# Mutants of a minibinder against a Tautonia sigma 54 modulation protein

The target was the sigma 54 modulation protein / S30EA ribosomal protein from Tautonia.

Target sequence: MQLEIRHDRTPLDAKARDHIERRLGFALDRFSRRIDRVTVFLSDQNGPRGGQDLRCRVVVNLPAAEPVVVDATEAGLAPAIDRAAHRARHAVGSLLGRRRSYRPPD

Starting binder: QDELRLVEAAAETPDGRTVRIEGYVDLEDGTIVAMAGDMSAEQASAFVDYVAEHLIERLRELDEDGFDDAFQDVLEEFLAQ

Co-folded model of the target and the binder:
């Protein structure tokens, strides 16, 4: 499973990169043999004036299934990453279990 | 937080292929929080952006359970581009 991180108008320092790698690794480790690539997009959804809408999008490419896209927007980058990782785990788990049962995300 | 709506939808592309998707929409802002669909990863990402831009306005025009129709319209518009 390859992990790629892209960012737009959001600084990506080593701490943020380590956090993403750890959280996505933990969230998706059980599926790692069935995942080709995970791409994480970080962006600031606010204009210069206000709000704290930091978006984390996770795109999961699976060689034998449809891609999964999840989004999370939070006031901070770490909580956005945490929520997106959590959503990715549940969405991928639901997709791969589709042949047996369906589960909604938390 | 508790206003996630499950959506399942399908529409045809201009070249005649059927695209099926399933996902969850946050009803507070009309955005997809999670989806899977038989489209490219790039198209799926673009569709999530398109929904975020277009769905909430349609939901504001509906006072009833018109969500599925609104979502279907947005999907059909996206695939027609």
């Amino acid at each position: 499973m390859q992990l790629e991180i892209r960012h737009d108008r959001t600084p990506l320092d080593a701490k943020a990169r380590d956090h993403i790698e750890r959280r996505l690794g933990f969230a998706l480790d059980r599926f790692s043999r069935r995942i080709d690539r995970v791409t994480v997009f970080l962006s600031d959804q606010n204009g210069p004036r206000g709000g704290q809408d930091l978006r984390c999008r996770v795109v999961v490419n699976l060689p034998a299934a449809e891609p999964v896209v999840v989004d999370a927007t939070e006031a901070g980058l770490a909580p956005a990453i945490d929520r997106a990782a959590h959503r990715a785990r549940h969405a991928v788990g639901s997709l791969l279990g589709r042949r047996r049962s369906y589960r909604p995300p938390d | 937080q508790d206003e996630l709506r499950l959506v399942e939808a399908a529409a045809e592309t201009p070249d005649g292929r059927t695209v099926r998707i399933e996902g969850y929409v946050d009803l507070e802002d009309g955005t997809i929080v999670a989806m899977a669909g038989d489209m490219s990863a790039e198209q799926a990402s673009a569709f999530v952006d398109y929904v975020a831009e277009h769905l909430i306005e349609r939901l504001r025009e509906l006072d009833e359970d018109g969500f599925d129709d609104a979502f279907q319209d947005v999907l059909e518009e996206f695939l027609a581009q």

All structures and binding outcomes below were computed, not measured.

## 1. Mutant A36S

Binder Ala36, on strand 3, only grazed target Pro67 and Val68. A36S yielded a binder predicted to be tighter than the starting design. Ser36 packed against target Leu95, and binder Asp2 gained a salt bridge with target Arg83. The slightly larger side chain may have fitted this spot more closely. This mutant became the template, the design on which further mutations were made.

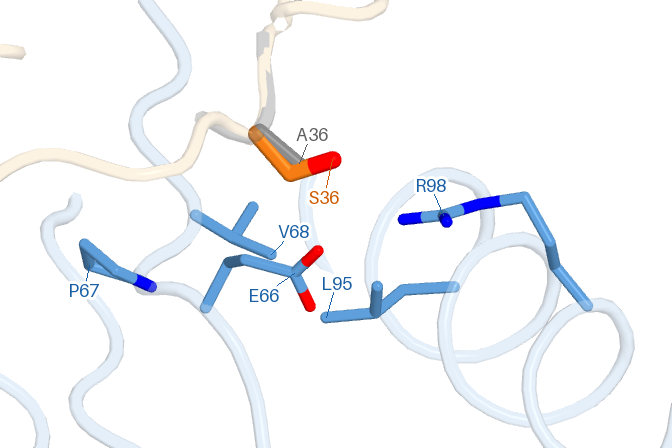
Binder mutation A36S, with the old side chain gray, the new one orange, and target residues including Pro67, Val68 and Leu95 blue. These views use one predicted model apiece and draw its polar contacts as dashes; only those that persist from model to model count as bonds in the text.

## 2. Mutant A44V

Binder Ala44, on helix 1, made marginal contact with target Val69. Predicted binding strength for the A44V mutant was lower than for the template. Val44 packed against Val69, but the binder shifted. Its Val33 lost a backbone hydrogen bond to target Asp71 and contact with target Arg87, which paired with binder Asp26 instead. The branched side chain probably needed more room than the original pose allowed.

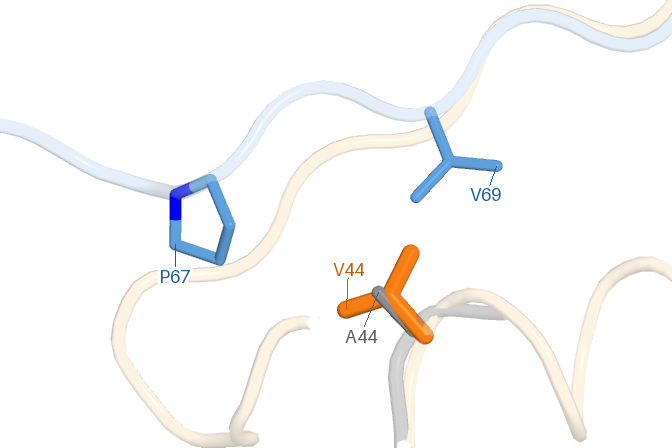
Binder mutation A44V beside target Pro67 and Val69.

## 3. Mutant D2Y/A34Y

Binder Asp2, in a loop, formed a salt bridge with target Arg83, while binder Ala34, on strand 3, rested on target Val70. D2Y with A34Y was flagged in the prediction as probably far looser than the template. No reliable bound arrangement emerged. Either the lost charge or an aromatic ring crowding the paired strands could have been responsible.

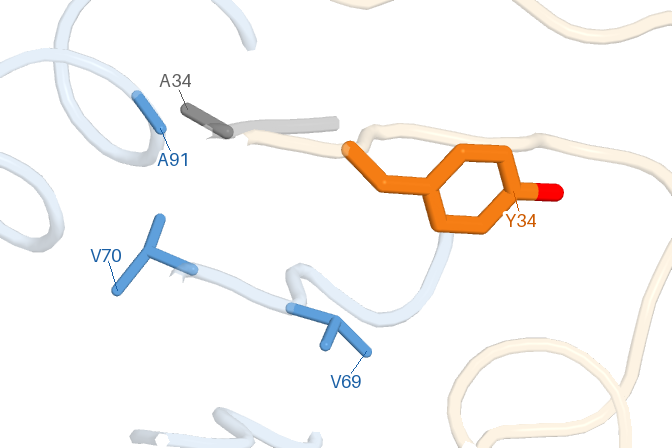
Binder mutation A34Y with target Val69, Val70 and Ala91.

## 4. Mutant M39G

Binder Met39, in the loop between strand 3 and helix 1, lightly brushed target Pro67. Adding M39G was predicted to make binding much weaker. The binder could not be placed with confidence, which the loss of so slight a contact did not explain. Glycine may have loosened the loop or removed packing within the binder.

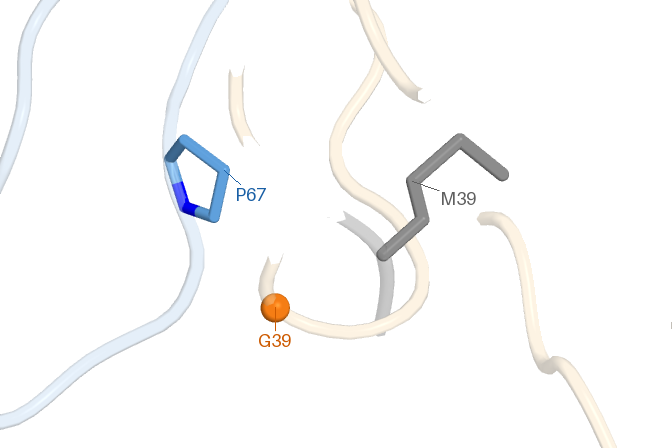
Binder mutation M39G near target Pro67.

## 5. Mutant A34Y

Here A34Y alone replaced the binder alanine that lay against target Val70. Per the model, binding moved sharply downward relative to the template. Tyr34 formed a backbone hydrogen bond with target Val69, while binder Val33 lost its own with target Asp71. Binder Ser36 left target Leu95, and binder Asp49 came close to the like-charged Asp71. The ring apparently forced the strands out of their original alignment, enough in itself to account for the earlier double mutant's decline.

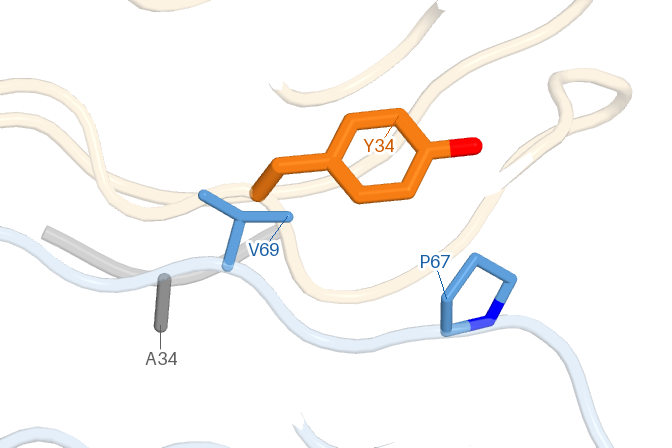
Binder mutation A34Y near target Pro67 and Val69, with the old binder laid onto the new pose.

## 6. Mutant V48Q

Binder Val48, on helix 1, packed against target Arg57 and Val69. V48Q, applied to the template, yielded a far looser binder in the prediction. The mutant had no well-defined position on the target. A longer, polar side chain probably suited the surface formed by Val69 and the aliphatic stem of Arg57 poorly, since burying an amide without hydrogen-bond partners is costly.

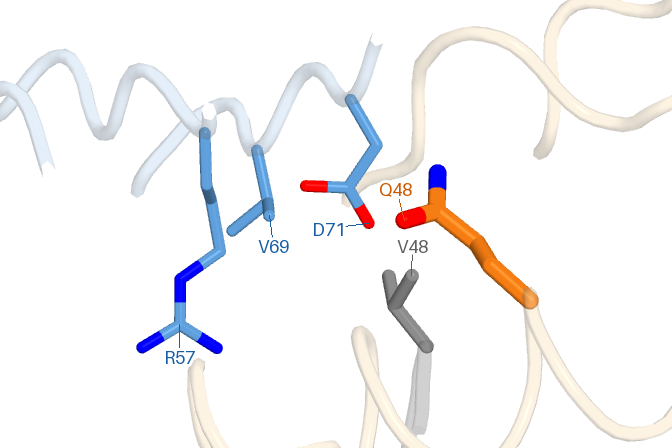
Binder mutation V48Q with target Arg57, Val69 and Asp71.

## 7. Mutant M35Q

Binder Met35, on strand 3, shared a backbone hydrogen bond with target Val69. Computed binding strength for the M35Q mutant was much lower than for the template, and the structure of the complex was uncertain. Glutamine can make the same backbone bond, so the likelier cause was the loss of a hydrophobic side chain that helped hold the strand in place.

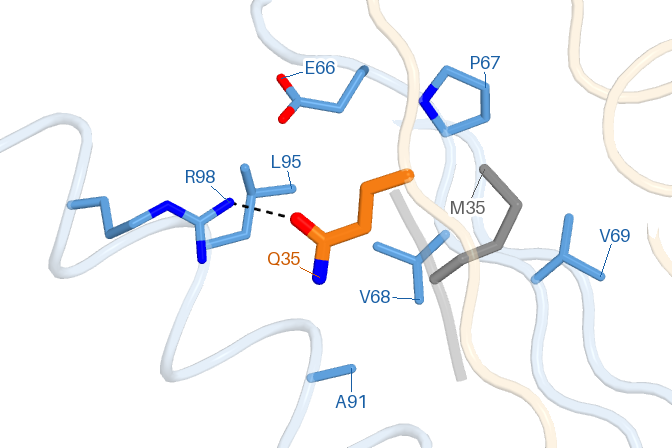
Binder mutation M35Q among target residues including Pro67, Val68, Val69 and Leu95.

## 8. Mutant A41L/A44Q

On binder helix 1, Ala41 sat against target Pro67 and Ala44 just reached target Val69. The model flagged A41L with A44Q as probably far looser than the template and found no dependable pose. Two larger side chains may have held the helix off the target's sheet, in keeping with A44V, although their effects were not separated.

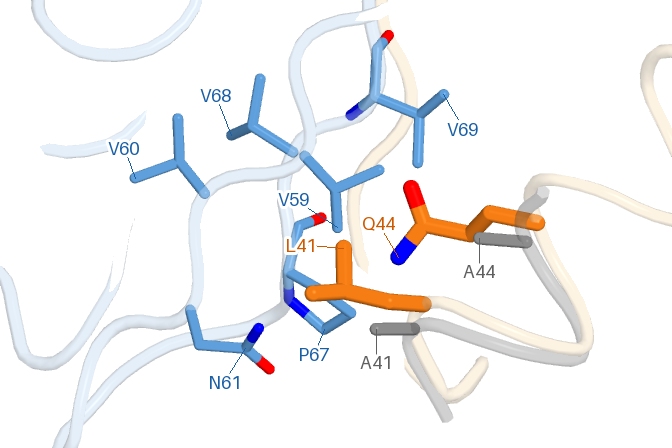
Binder mutations A41L and A44Q laid onto the earlier design's pose, near target Val59, Asn61, Pro67 and Val69.

## 9. Mutant E22R/A52R

Binder Glu22, on strand 2, formed a salt bridge with target Arg98, whereas binder Ala52, on helix 1, had no persistent target contact. Adding E22R and A52R was predicted to make binding tighter. Arg52 formed a salt bridge with target Asp71 and packed against target Arg55, and Arg22 lay against Arg98.

Both new arginines thus sat near like charges. Arginines can stack through their flat guanidinium groups, and such packing, together with the new salt bridge, may have outweighed the repulsion. Neither mutation was tested alone. Both joined A36S in the new template.

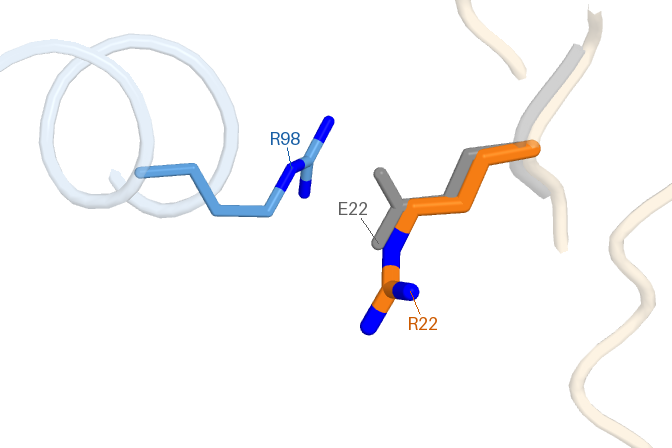
Binder mutation E22R beside target Arg98.

## 10. Mutant D2E/V48F

In this template, binder Asp2 no longer held a steady target contact, and binder Val48 still rested on target Arg57 and Val69. Per the model, binding after D2E and V48F moved steeply downward. Glu2 formed salt bridges with target Arg83 and Arg87, and Phe48 touched target Asp71 as well as the valine's partners. Binder Leu4, Glu8 and Tyr24 gained contacts with target His90, Arg98 and Ala91, respectively. These gains did not explain the decline, though a bulky ring beside charged Asp71 may have been unfavorable.

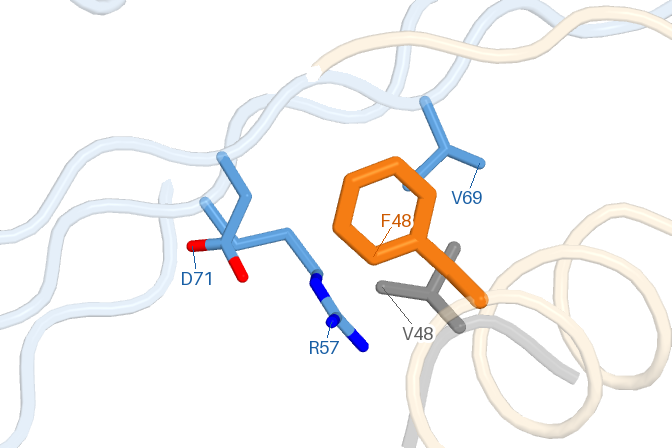
Binder mutation V48F with target Arg57, Val69 and Asp71.

## 11. Mutant D2E/D38N

Of these binder loop residues, Asp2 lacked a stable target partner and Asp38 skimmed target Glu66. D2E with D38N yielded a binder predicted to be equivalent to the template. Glu2 again paired with target Arg83 and Arg87. Asn38 stayed at the fringe of Glu66, which gained a hydrogen bond from the backbone of binder Gly37, perhaps because a repelling charge was gone. Neither mutation was carried forward.

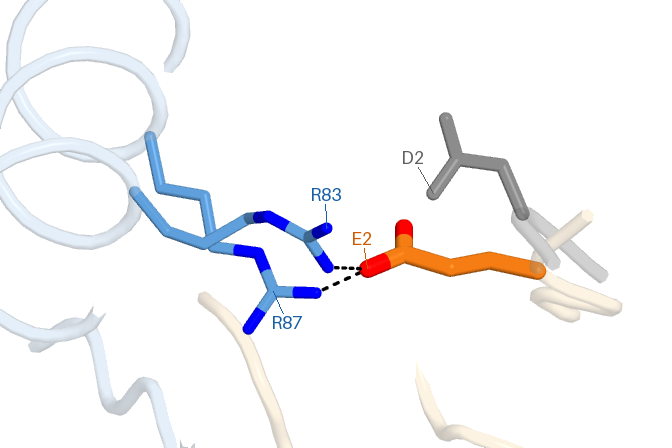
Binder mutation D2E with target Arg83 and Arg87.

## 12. Mutant G30L/M35L

On binder strand 3, Gly30 made no lasting target contact, and Met35 was hydrogen-bonded through its backbone to target Val69. Modelled binding strength for the G30L/M35L mutant was far lower than for the template. Leu30 found no partner, while Leu35 lost the backbone bond and only grazed target Pro67, Val68 and Val69. Binder Tyr24 and Asp26 gained polar contacts with target Ser94 and Arg87, respectively, but these apparently could not make up for the disturbed strand pairing.

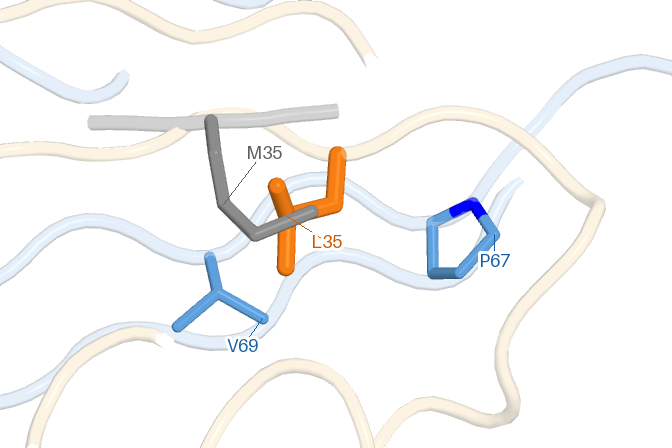
Binder mutation M35L near target Pro67 and Val69.

## 13. Mutant A10S/M35L

Binder Ala10, on strand 1, had no regular contact with the target, and binder Met35 paired with target Val69. A10S with M35L was flagged by the model as probably looser than the template. Ser10 gained no contact, and Leu35 kept the backbone bond this time. Binder Ala34 lost its packing with target Val70, and binder Ala44 replaced Val48 against target Val69. Branched leucine may have altered how strand and helix were seated, but an effect of A10S on the fold could not be excluded.

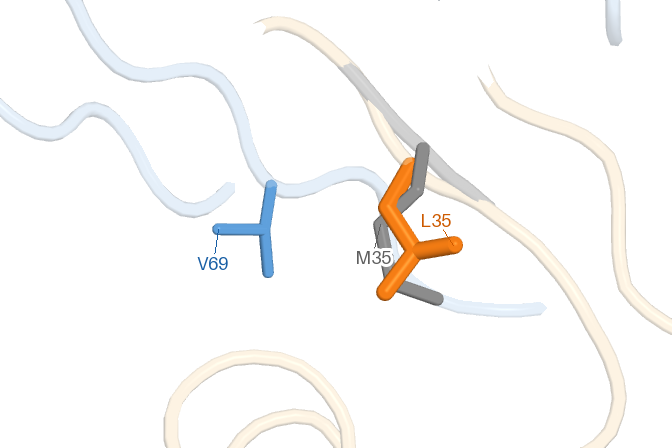
Binder mutation M35L beside target Val69.

## 14. Mutant D2E

D2E alone lengthened binder Asp2, which had no steady target partner. Adding it was predicted to make binding weaker. Glu2 still formed salt bridges with target Arg83 and Arg87, so the contacts did not account for the result. Comparison with the earlier double mutants suggested that D38N had offset this loss and that V48F had deepened it.

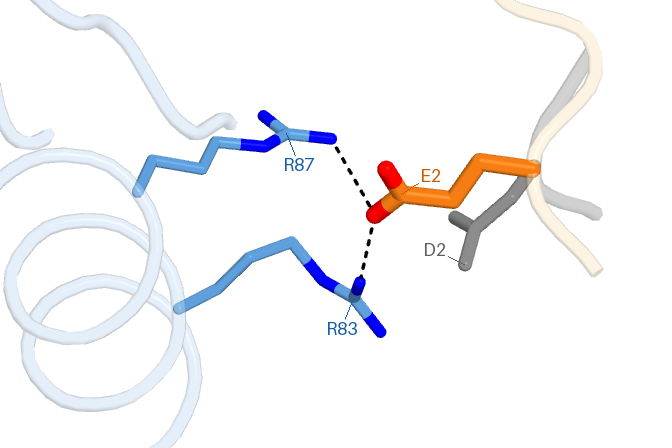
Binder mutation D2E near target Arg83 and Arg87.

## 15. Mutant M35L/V48F

Binder Met35 and Val48 both engaged target Val69, the first through its backbone and the second through packing that extended to target Arg57. Per the model, binding after M35L and V48F moved far downward from the template. No trustworthy complex was obtained. Each mutation had appeared in other disfavored mutants, and together they may have distorted the fit around Val69.

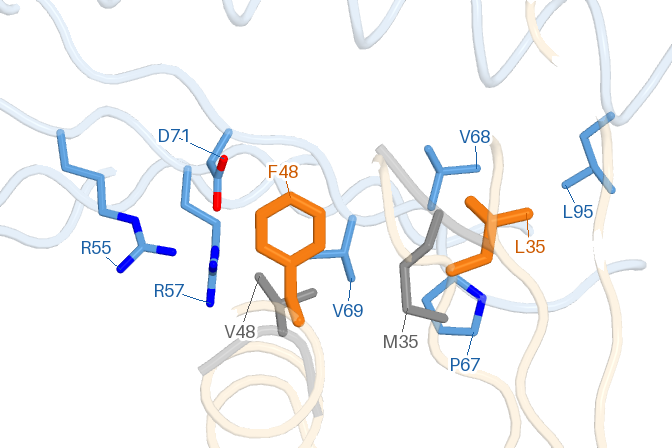
Binder mutations M35L and V48F with target residues including Arg57, Val69 and Asp71.

## 16. Mutant A41M/S45G

On binder helix 1, Ala41 leaned on target Pro67, and the Ser45 backbone was hydrogen-bonded to target Arg57. A41M with S45G yielded a binder expected to be much looser than the template. Its placement on the target was unresolved. Methionine may have been too large beside Pro67, or glycine may have destabilized the helix.

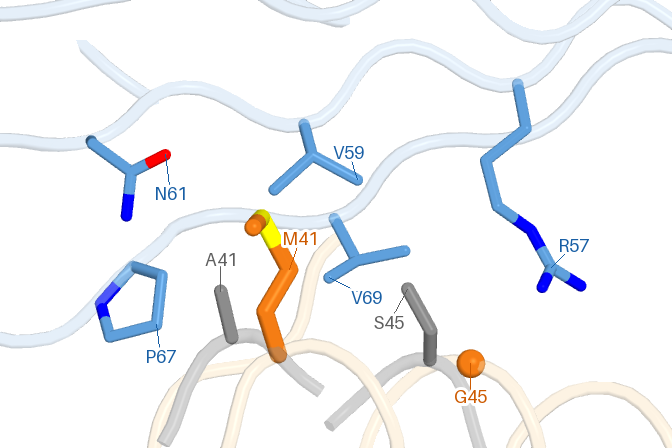
Binder mutations A41M and S45G with target residues including Arg57, Val59 and Pro67.

## 17. Mutant V33I/A41P

Binder Val33, on strand 3, shared a backbone hydrogen bond with target Asp71 and touched target Arg87, while binder Ala41 met target Pro67. Predicted binding strength for the V33I/A41P mutant was much lower than for the template. Ile33 packed against target Ala91 instead, and Pro41 against target Asn61 and Pro67. Binder Ala34 and Met35 lost their contacts with target Val70 and Val69, although binder Asp26 and Asp29 gained salt bridges to Arg87. The loss of strand pairing was the probable cause, and either mutation could have triggered it.

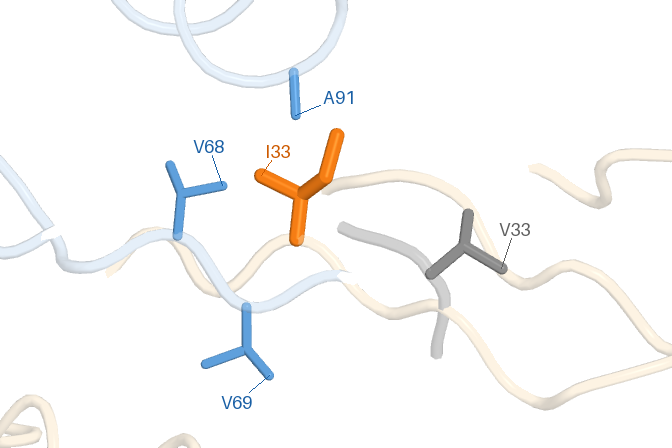
Binder mutation V33I near target Val68, Val69 and Ala91, with the old binder laid onto the new pose.

## What the predictions favored

The best design was mutant 9, which carried E22R, A36S and A52R and was predicted to bind more tightly than the starting binder, with a confidently modelled interface.

Final binder: QDELRLVEAAAETPDGRTVRIRGYVDLEDGTIVAMSGDMSAEQASAFVDYVREHLIERLRELDEDGFDDAFQDVLEEFLAQ

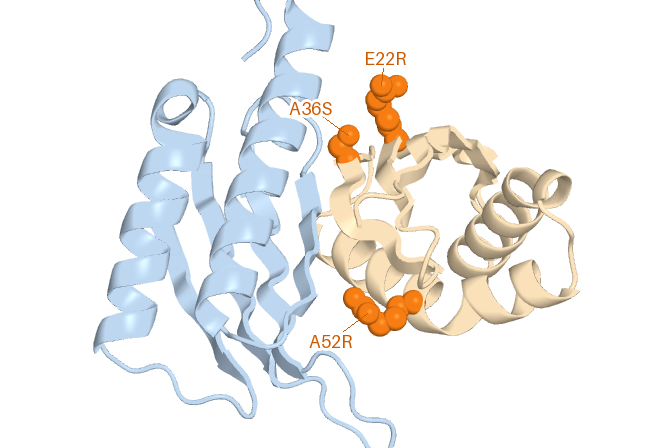
The whole final complex, with the target pale blue, the binder pale orange, and the side chains changed by E22R, A36S and A52R as orange spheres.

The predictions favored a binder whose strand 3 paired with the target's sheet, through backbone bonds from binder Val33 and Met35 to target Asp71 and Val69. On that strand they preferred a small residue at position 34 against target Val70, methionine at 35 and serine at 36. Binder helix 1 did best with alanines at 41 and 44, near target Pro67 and Val69, and a compact hydrophobic valine at 48.

Around this core, binder Ser45 hydrogen-bonded to target Arg57, acidic binder Asp49 paired with target Arg55 and Arg57, and binder Tyr24 rested on target His90. Arginines at binder positions 22 and 52 were favored as a pair, the first against target Arg98 and the second reaching target Asp71.

The predictions argued against added bulk at binder positions 34, 44 and probably 41 and 48, glutamine at 35 or 48, and glycine at 39. Extra salt bridges to target Arg83 and Arg87 were no substitute for aligned strands and a closely seated helix.